How can an antibody grip a surface that mixes positive charge, nonpolar side chains and exposed backbone? Charges need partners, nonpolar groups need cover, and backbone needs well-placed hydrogen bonds. The target here is a response regulator transcription factor from the Enterobacter cloacae complex, possibly just one domain of it.

Target sequence: AQIREILISESAWEEMTCLFAPSLIEATNNFLEQQRIFELCKSYHALTRREKQIFKLAINGLQNKQIASELGISEITVKVHRRRVMDKMQVRTLADLVHAAGTLQIGKSHCPPRKNY

Starting antibody Fv: VH: DVQLQESGPSLVKPSQTLSLTCSVTGDSITSNSWSWIRKFPGNRLEYMGYVSSGGYPSYNPSLKSRISITRDTSKNQYYLDLNSVTTEDTATYYCANSEGDYWGQGTLVTVSA VL: DIVLTQSPATLSVTPGNSVSLSCRASQSIDYLLHWYQQKSHESPRLLIKAASELQSGIPSRFSGSGSGTDFTLSINSVETEDFGMYFCQQILQDIYTFGGGTKLEIK

Structure prediction before any mutation:
Amino acid sequence: AQIREILISESAWEEMTCLFAPSLIEATNNFLEQQRIFELCKSYHALTRREKQIFKLAINGLQNKQIASELGISEITVKVHRRRVMDKMQVRTLADLVHAAGTLQIGKSHCPPRKNY
Amino acid sequence: DVQLQESGPSLVKPSQTLSLTCSVTGDSITSNSWSWIRKFPGNRLEYMGYVSSGGYPSYNPSLKSRISITRDTSKNQYYLDLNSVTTEDTATYYCANSEGDYWGQGTLVTVSA
Amino acid sequence: DIVLTQSPATLSVTPGNSVSLSCRASQSIDYLLHWYQQKSHESPRLLIKAASELQSGIPSRFSGSGSGTDFTLSINSVETEDFGMYFCQQILQDIYTFGGGTKLEIK
């Protein structure tokens, strides 16, 4: 049930353009942080559908064997996807990936889906 | 150790639904991901889809309006339903685990009037 | 979607000679490619996992190489039992598509 909810929670928000671009006023106060969030959101939207599934399962603590079984793929394939996720998200550790997921508030309005980059 | 066995009709009329069963022994179907593959005359293989260990199916887009893959965990079986068949669906149908290590022996299904 | 193109479609060989079978992916799949053998009236048999990992019980005359988009299955000193169909399968993305196959036949 928890794993199914993780996989099926994908929303139109995750495929849309980020709704929160820095405003001129926000840019003067929080420009670097808003730009950082925006670039992180862009990285997330550059993930393939499978990579987003891997991302979501990994940040919820599933082991590679569990991820492989849930997605109908091998552990070897999970490791490759996981490496690609880490590279695209520009992180080196799972802890950093979890932090990135927290910053993006995956499943909330801060990082809606994007179609065009 | 793990064995898969296809069962179902060998002859199906056009426009009907092709229904096949794969019986799995030696492993629980909730511990793996399970696929349906078919081989056409002329030796072409087509990956039809799978059902994951969590019960989620994924289908070949060429079949998505006609295909259903389901399972019954109490019987340790999973199923293929292919609707609105034509003679072009004549093939040998295989069940297999998604890693490709274990395959059933295949069942020839002919679609003809 | 990822298209796998196998060549040649048919390969005629005299037993004892060596052959190479090609599989080309339409985009990079890293090393995530399986090779299968299928003889007449048999189910497919996994030979090589992940481009190069020879499966238990498969003769050492079989080997796989390649990564990215270009993959090769090599059979050193073909034996009469090796004739049949050979398929590659990408395992990067669902739906895990197969190549069109190469028929290995006696020359």

All structures and outcomes below are model predictions, not experimental results. Numbering runs sequentially along each chain. Antibody residues are marked heavy or light, and unmarked ones belong to the target. Each design is made from, and compared with, the best so far, called the incumbent. The first incumbent has no reliable binding pose.

Problem 1. What follows from asparagine in place of heavy Ser53 and tyrosine in place of light Leu32?

Solution. The pair is predicted to be deleterious and is dropped. Neither version docks convincingly, so contacts cannot say why.

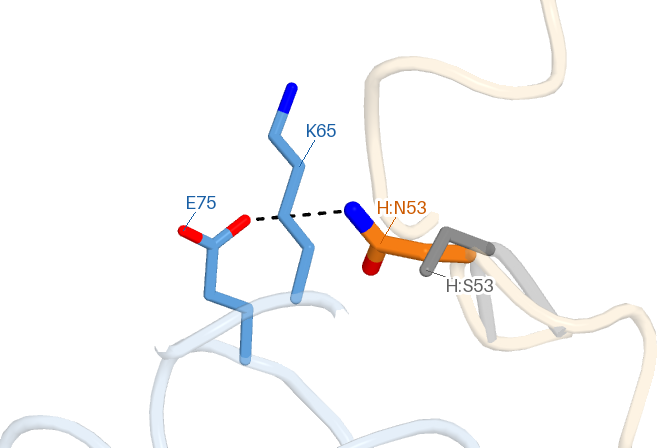
Asparagine at heavy 53 near Lys65 and Glu75, with the old side chain overlaid in gray, the new one orange and target residues blue. Only one of the repeated predictions is pictured each time, with dashes for its possible hydrogen bonds; the description keeps to bonds found in a majority of the models.

Problem 2. How does tyrosine in place of light Gln93 fare?

Solution. Predicted affinity rises, and this design becomes the incumbent. A pose emerges in which the tyrosine, in CDR-L3, hydrogen-bonds to Arg84. Its long, rigid side chain may help fix the antibody against this helix.

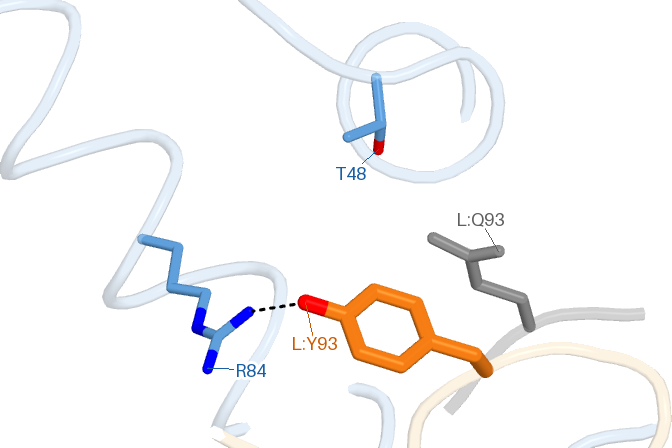
Tyrosine at light 93, with Thr48 and Arg84.

Problem 3. What about methionine in place of both light Tyr31 and light Leu32?

Solution. A large predicted loss follows, with no dependable pose. In CDR-L1, the tyrosine rests on Val80 and the leucine on Ile76, Thr77 and Val80. Methionine is also nonpolar but more flexible, so shape may matter on this patch.

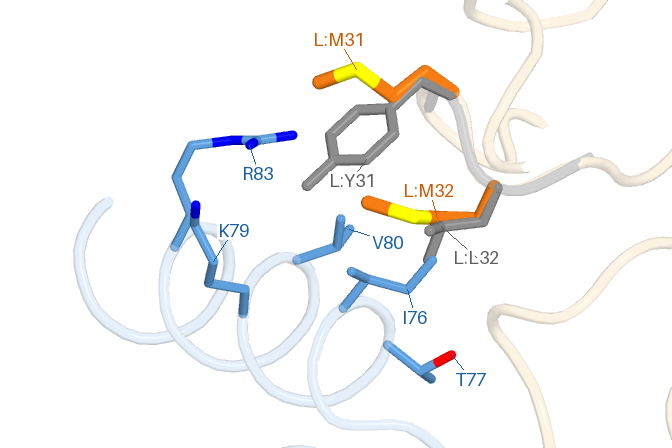
Methionines at light 31 and 32, overlaid near Ile76, Thr77 and Val80.

Problem 4. What does glutamate in place of light Tyr31 do?

Solution. It is predicted to be very harmful, and the pose becomes uncertain. Although the target is rich in arginine, this position touches Val80, which a carboxylate probably covers far less well than a ring.

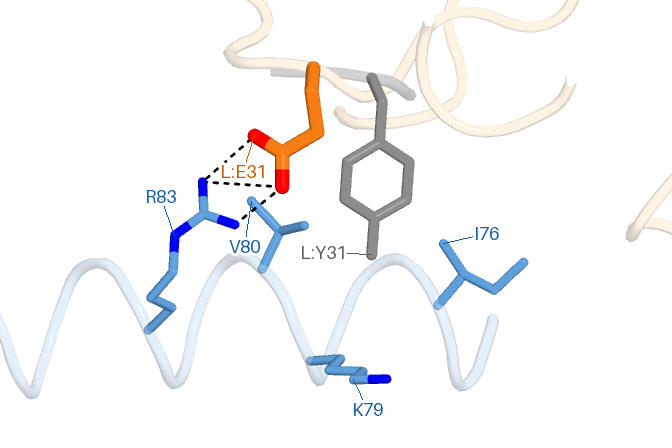
Glutamate at light 31, with Ile76, Lys79, Val80 and Arg83.

Problem 5. What happens with glycine in place of light Ser28?

Solution. Predicted affinity falls, and no clear pose remains. The serine hydrogen-bonds to Arg84 through both backbone and side chain. Glycine removes the hydroxyl and may also loosen CDR-L1.

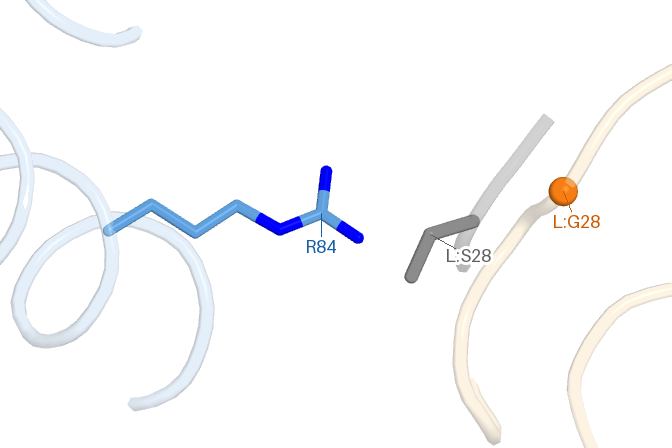
Glycine at light 28, with Arg84.

Problem 6. What comes of methionine in place of heavy Tyr50 and tyrosine in place of light Asp94?

Solution. Together they are predicted to impair binding severely, leaving the docking unresolved. Heavy Tyr50, in CDR-H2, hydrogen-bonds to the Leu71 backbone and lies against Gly72, while light Asp94 forms a salt bridge with Arg50. The hydroxyl and the charge vanish together, so their shares are unknown.

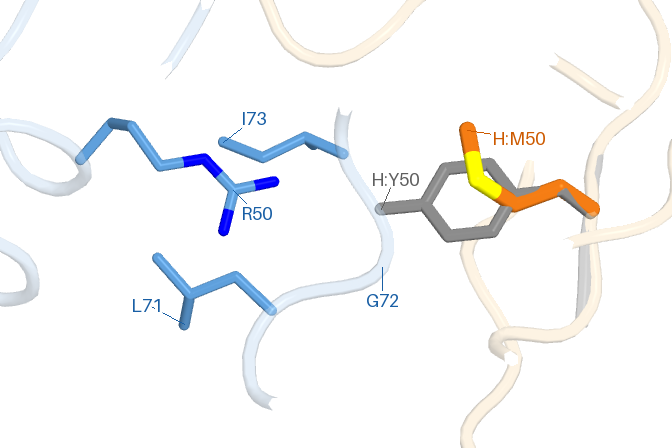
Methionine at heavy 50, overlaid near Arg50, Leu71 and Gly72.

Problem 7. How do threonine in place of light Ser28 and asparagine in place of light Tyr31 fare?

Solution. Predicted affinity falls sharply, and the pose is lost. Threonine retains a hydroxyl that could serve Arg84, whereas asparagine offers Val80 little nonpolar surface. Given the glutamate result, the missing ring is the likelier cause.

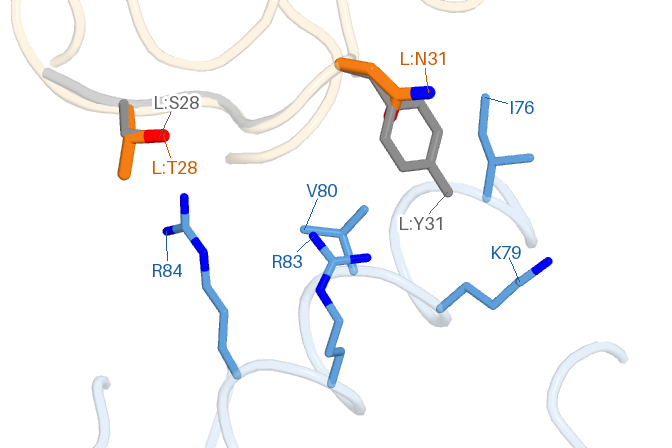
Threonine at light 28 and asparagine at light 31, overlaid near Val80, Arg83 and Arg84.

Problem 8. What about isoleucine in place of both heavy Tyr50 and light Tyr96?

Solution. The pair is predicted to be neutral, and the incumbent stays. Heavy Ile50 still meets Gly72 but cannot bond to the Leu71 backbone, and light 96 gives up only a glancing touch on Ile73 and Ser74. Heavy Ser33 loses its bond to the Gly72 backbone, while light Asp94 gains packing against Arg50. The changes may offset one another.

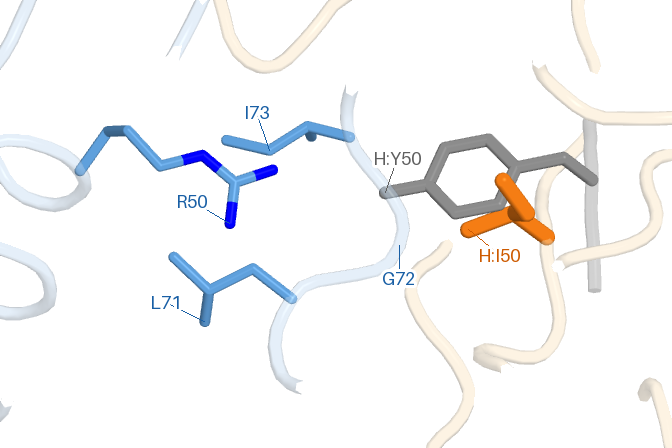
Isoleucine at heavy 50, with Arg50, Leu71, Gly72 and Ile73.

Problem 9. What follows from glutamate in place of heavy Ser58 and asparagine in place of heavy Glu99?

Solution. The pair is predicted to be beneficial, and both edits are carried forward. The serine had no lasting contact, but the longer, negative glutamate forms salt bridges with Arg49 and Arg50. Heavy 99 only brushes Ser74 before and after. The bridges are the plausible explanation, though neither edit is tested alone.

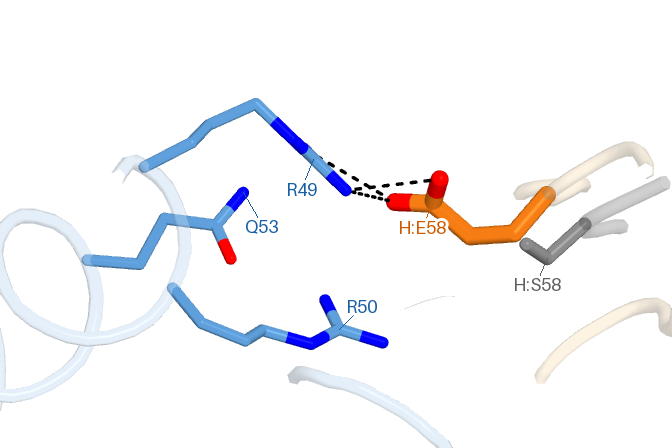
Glutamate at heavy 58, with Arg49, Arg50 and Gln53.

Problem 10. What do phenylalanine in place of heavy Ser53 and threonine in place of light Ser28 do?

Solution. The result is a predicted loss. Light 28 keeps its backbone bond to Arg84. Heavy 53 trades hydrogen bonds with Ser69, to both backbone and side chain, for packing on Ser69 and Gly72, and heavy Tyr56 gains contact with Arg4. The added packing apparently fails to compensate, although the threonine may share the cost.

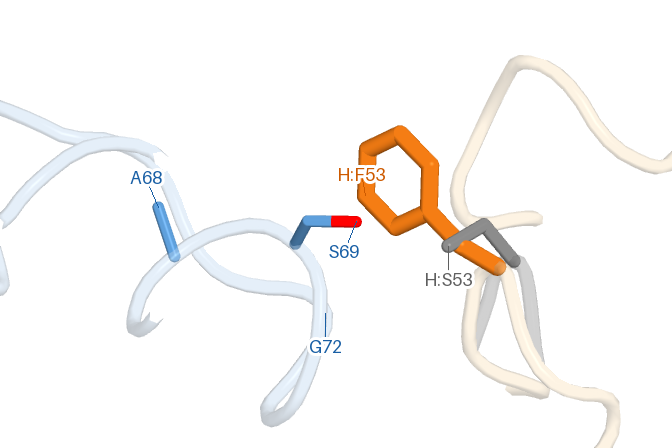
Phenylalanine at heavy 53, overlaid with the old serine near Ala68, Ser69 and Gly72.

Problem 11. What is the effect of phenylalanine in place of heavy Tyr50?

Solution. It is predicted to impair binding. The ring sits against Leu71 and Gly72, but the tyrosine's hydrogen bonds to the Leu71 backbone and to Arg50 disappear, suggesting that the hydroxyl helps here. The earlier neutral isoleucine came with a second edit, in an incumbent that lacked this Arg50 bond.

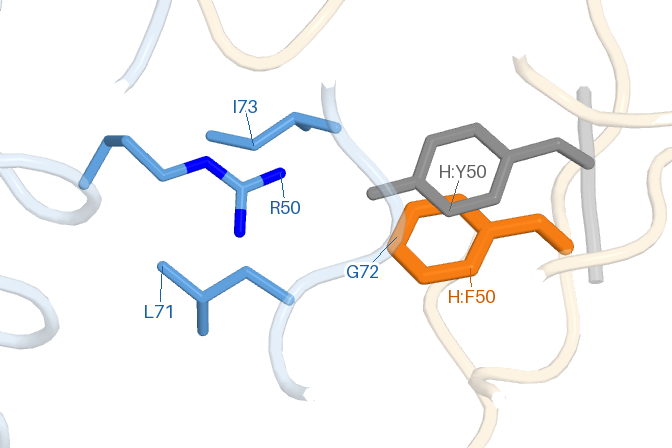
Phenylalanine at heavy 50, with Arg50, Leu71 and Gly72.

Problem 12. How does glutamine in place of light Ile91 fare?

Solution. Predicted affinity falls steeply, with no settled pose. The isoleucine presses on Ile76 while its backbone bonds to Thr77. A flexible, polar side chain probably spoils the packing that positions this bond.

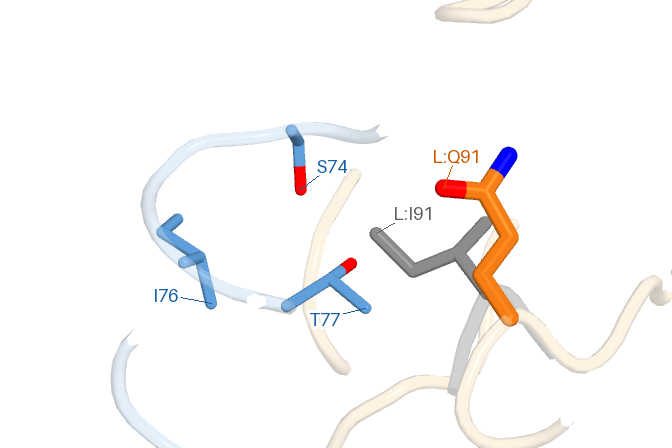
Glutamine at light 91, with Ser74, Ile76 and Thr77.

Problem 13. What comes of isoleucine in place of light Tyr93 and serine in place of light Asp94?

Solution. These edits are predicted to be strongly deleterious, and the docking becomes unreliable. Isoleucine cannot reproduce the tyrosine's hydrogen bond to Arg84, nor serine the aspartate's salt bridge, now with Arg49. Either removal could be responsible.

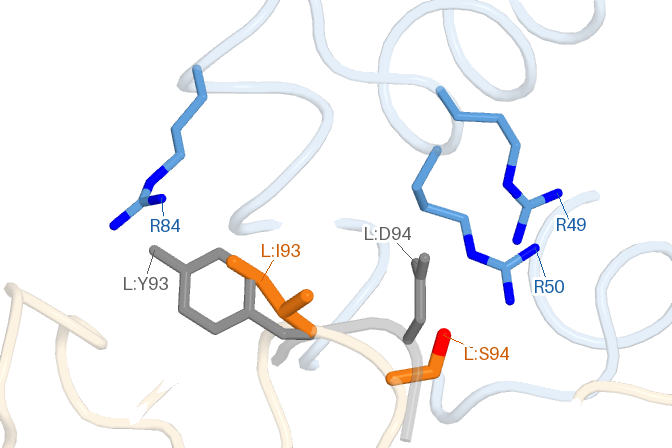
Isoleucine at light 93 and serine at light 94, with Arg49, Arg50 and Arg84.

Problem 14. What happens with glutamine in place of light Leu92?

Solution. The predicted loss is large, and no firm pose survives. The leucine covers Val80 and His81, and its backbone bonds to His81. Glutamine is similar in size, so its polarity is the likely difficulty.

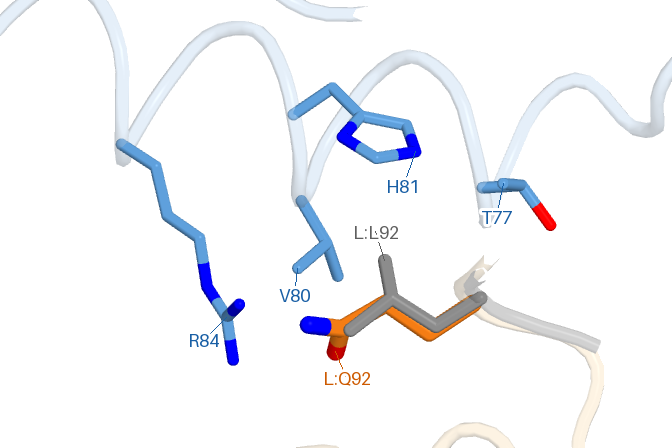
Glutamine at light 92, overlaid near Val80 and His81.

Problem 15. What about aspartate in place of heavy Tyr50 and threonine in place of light Leu92?

Solution. This combination is predicted to be very harmful and leaves the pose undefined. Aspartate might attract Arg50, but it lacks the ring that meets Gly72 and the hydroxyl that reaches Leu71. Threonine offers Val80 and His81 less nonpolar surface. Both may contribute.

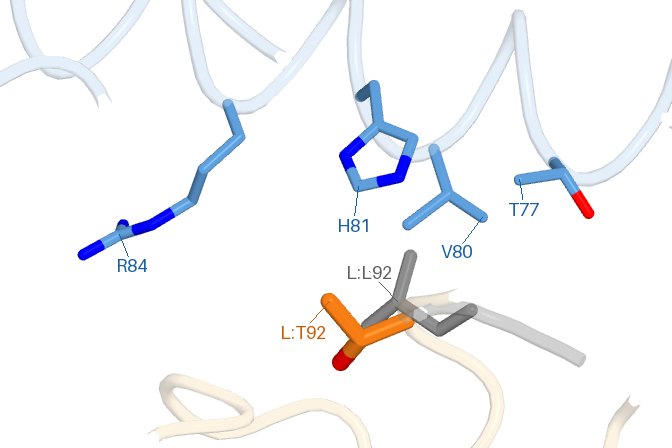
Threonine at light 92, with Thr77, Val80 and His81.

Problem 16. What follows from tyrosine in place of light Leu32 and glutamate in place of light Ile91?

Solution. Predicted affinity falls a long way, without a credible pose. Both original side chains touch Ile76, and the leucine also meets Thr77 and Val80. Tyrosine may crowd this patch, while glutamate would put a charge against it.

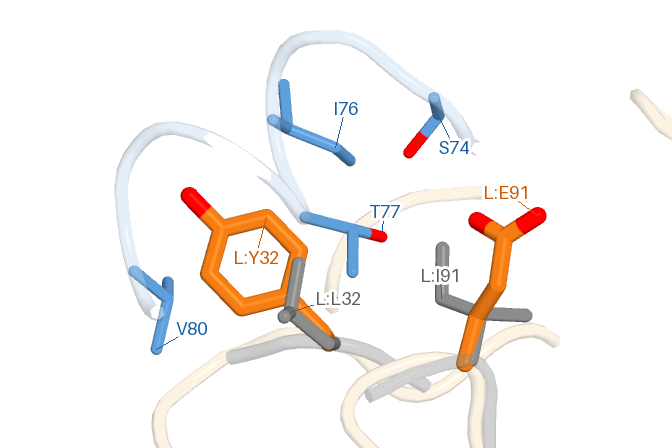
Tyrosine at light 32 and glutamate at light 91, overlaid near Ile76, Thr77 and Val80.

Problem 17. How do methionine in place of heavy Ser33 and glutamate in place of light Ile29 fare?

Solution. They bring a large predicted loss and an indeterminate pose. The serine, in CDR-H1, nestles against Gly72 and bonds to its backbone, where methionine may not fit. The isoleucine only grazes Arg84, so any cost there might arise from disturbing CDR-L1 itself.

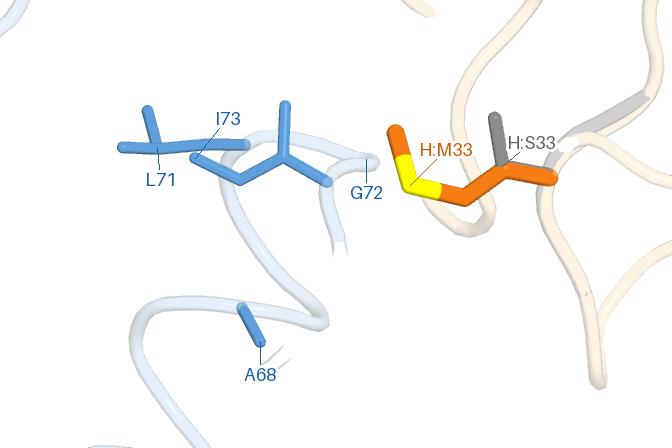
Methionine at heavy 33, overlaid near Leu71, Gly72 and Ile73.

Problem 18. What comes of asparagine in place of heavy Ser98 and proline in place of heavy Asp101?

Solution. The pair is predicted to improve binding and is kept. Neither original CDR-H3 residue holds a steady contact. Heavy Asn98 now hydrogen-bonds to the Gly72 backbone, as does heavy Asn99, which also packs against Ile73. Heavy Tyr56 gains contact with Arg4, while heavy Ser53 loses its bond to the Ser69 side chain. The proline stays off the target but may shape CDR-H3, so the credit cannot be divided.

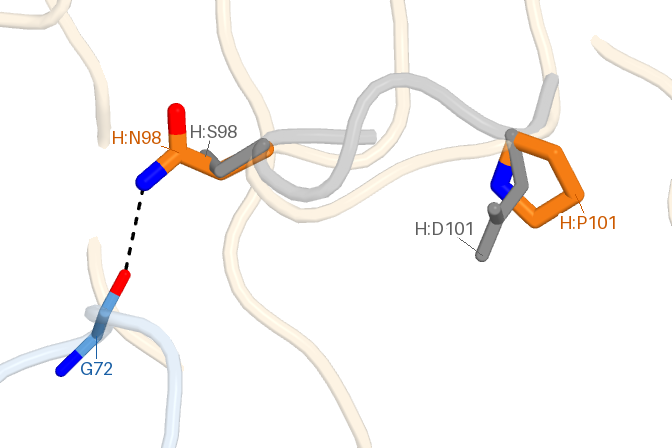
Asparagine at heavy 98 and proline at heavy 101, overlaid with the old side chains near Gly72.

This last design is the best overall, carrying light Tyr93 and heavy Glu58, Asn98, Asn99 and Pro101. It is predicted to bind far better than the start, with moderate confidence in the modelled interface.

Final antibody Fv: VH: DVQLQESGPSLVKPSQTLSLTCSVTGDSITSNSWSWIRKFPGNRLEYMGYVSSGGYPEYNPSLKSRISITRDTSKNQYYLDLNSVTTEDTATYYCANNNGPYWGQGTLVTVSA VL: DIVLTQSPATLSVTPGNSVSLSCRASQSIDYLLHWYQQKSHESPRLLIKAASELQSGIPSRFSGSGSGTDFTLSINSVETEDFGMYFCQQILYDIYTFGGGTKLEIK

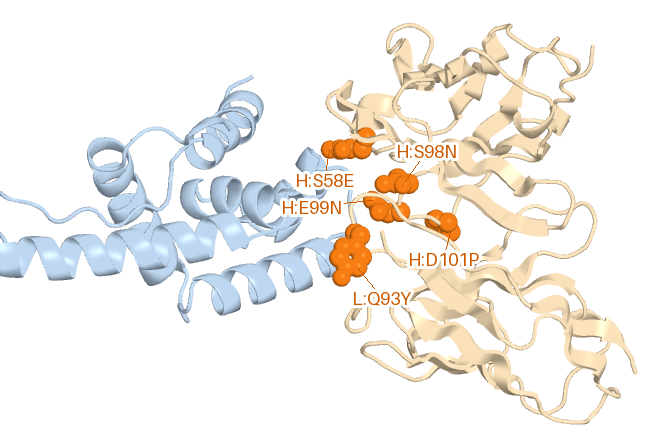
The final complex, with the target pale blue, the antibody pale orange and the changed side chains as orange spheres.

What does this target want? Along the helix from Ile76 to His81, the predictions favor nonpolar cover from light Tyr31, Leu32, Ile91 and Leu92, the last two adding backbone hydrogen bonds. At the arginines they favor acids: heavy Glu58 and light Asp94 for Arg49 and Arg50, and the untested light Asp30 for Arg83 and Arg84. They also favor serine at light 28 and tyrosine at light 93, although that tyrosine's bond to Arg84 is not among the final contacts.

From Ser69 to Ser74, the predictions favor hydrogen bonds to the target's backbone, supplied by heavy Ser33, Tyr50, Ser53, Asn98 and Asn99 and by light Tyr96. They argue against polar or charged replacements over Ile76 and Val80, against simply removing the heavy Tyr50 hydroxyl and, less certainly because the edits were paired, against enlarging heavy 33 or 53 or neutralizing light 94.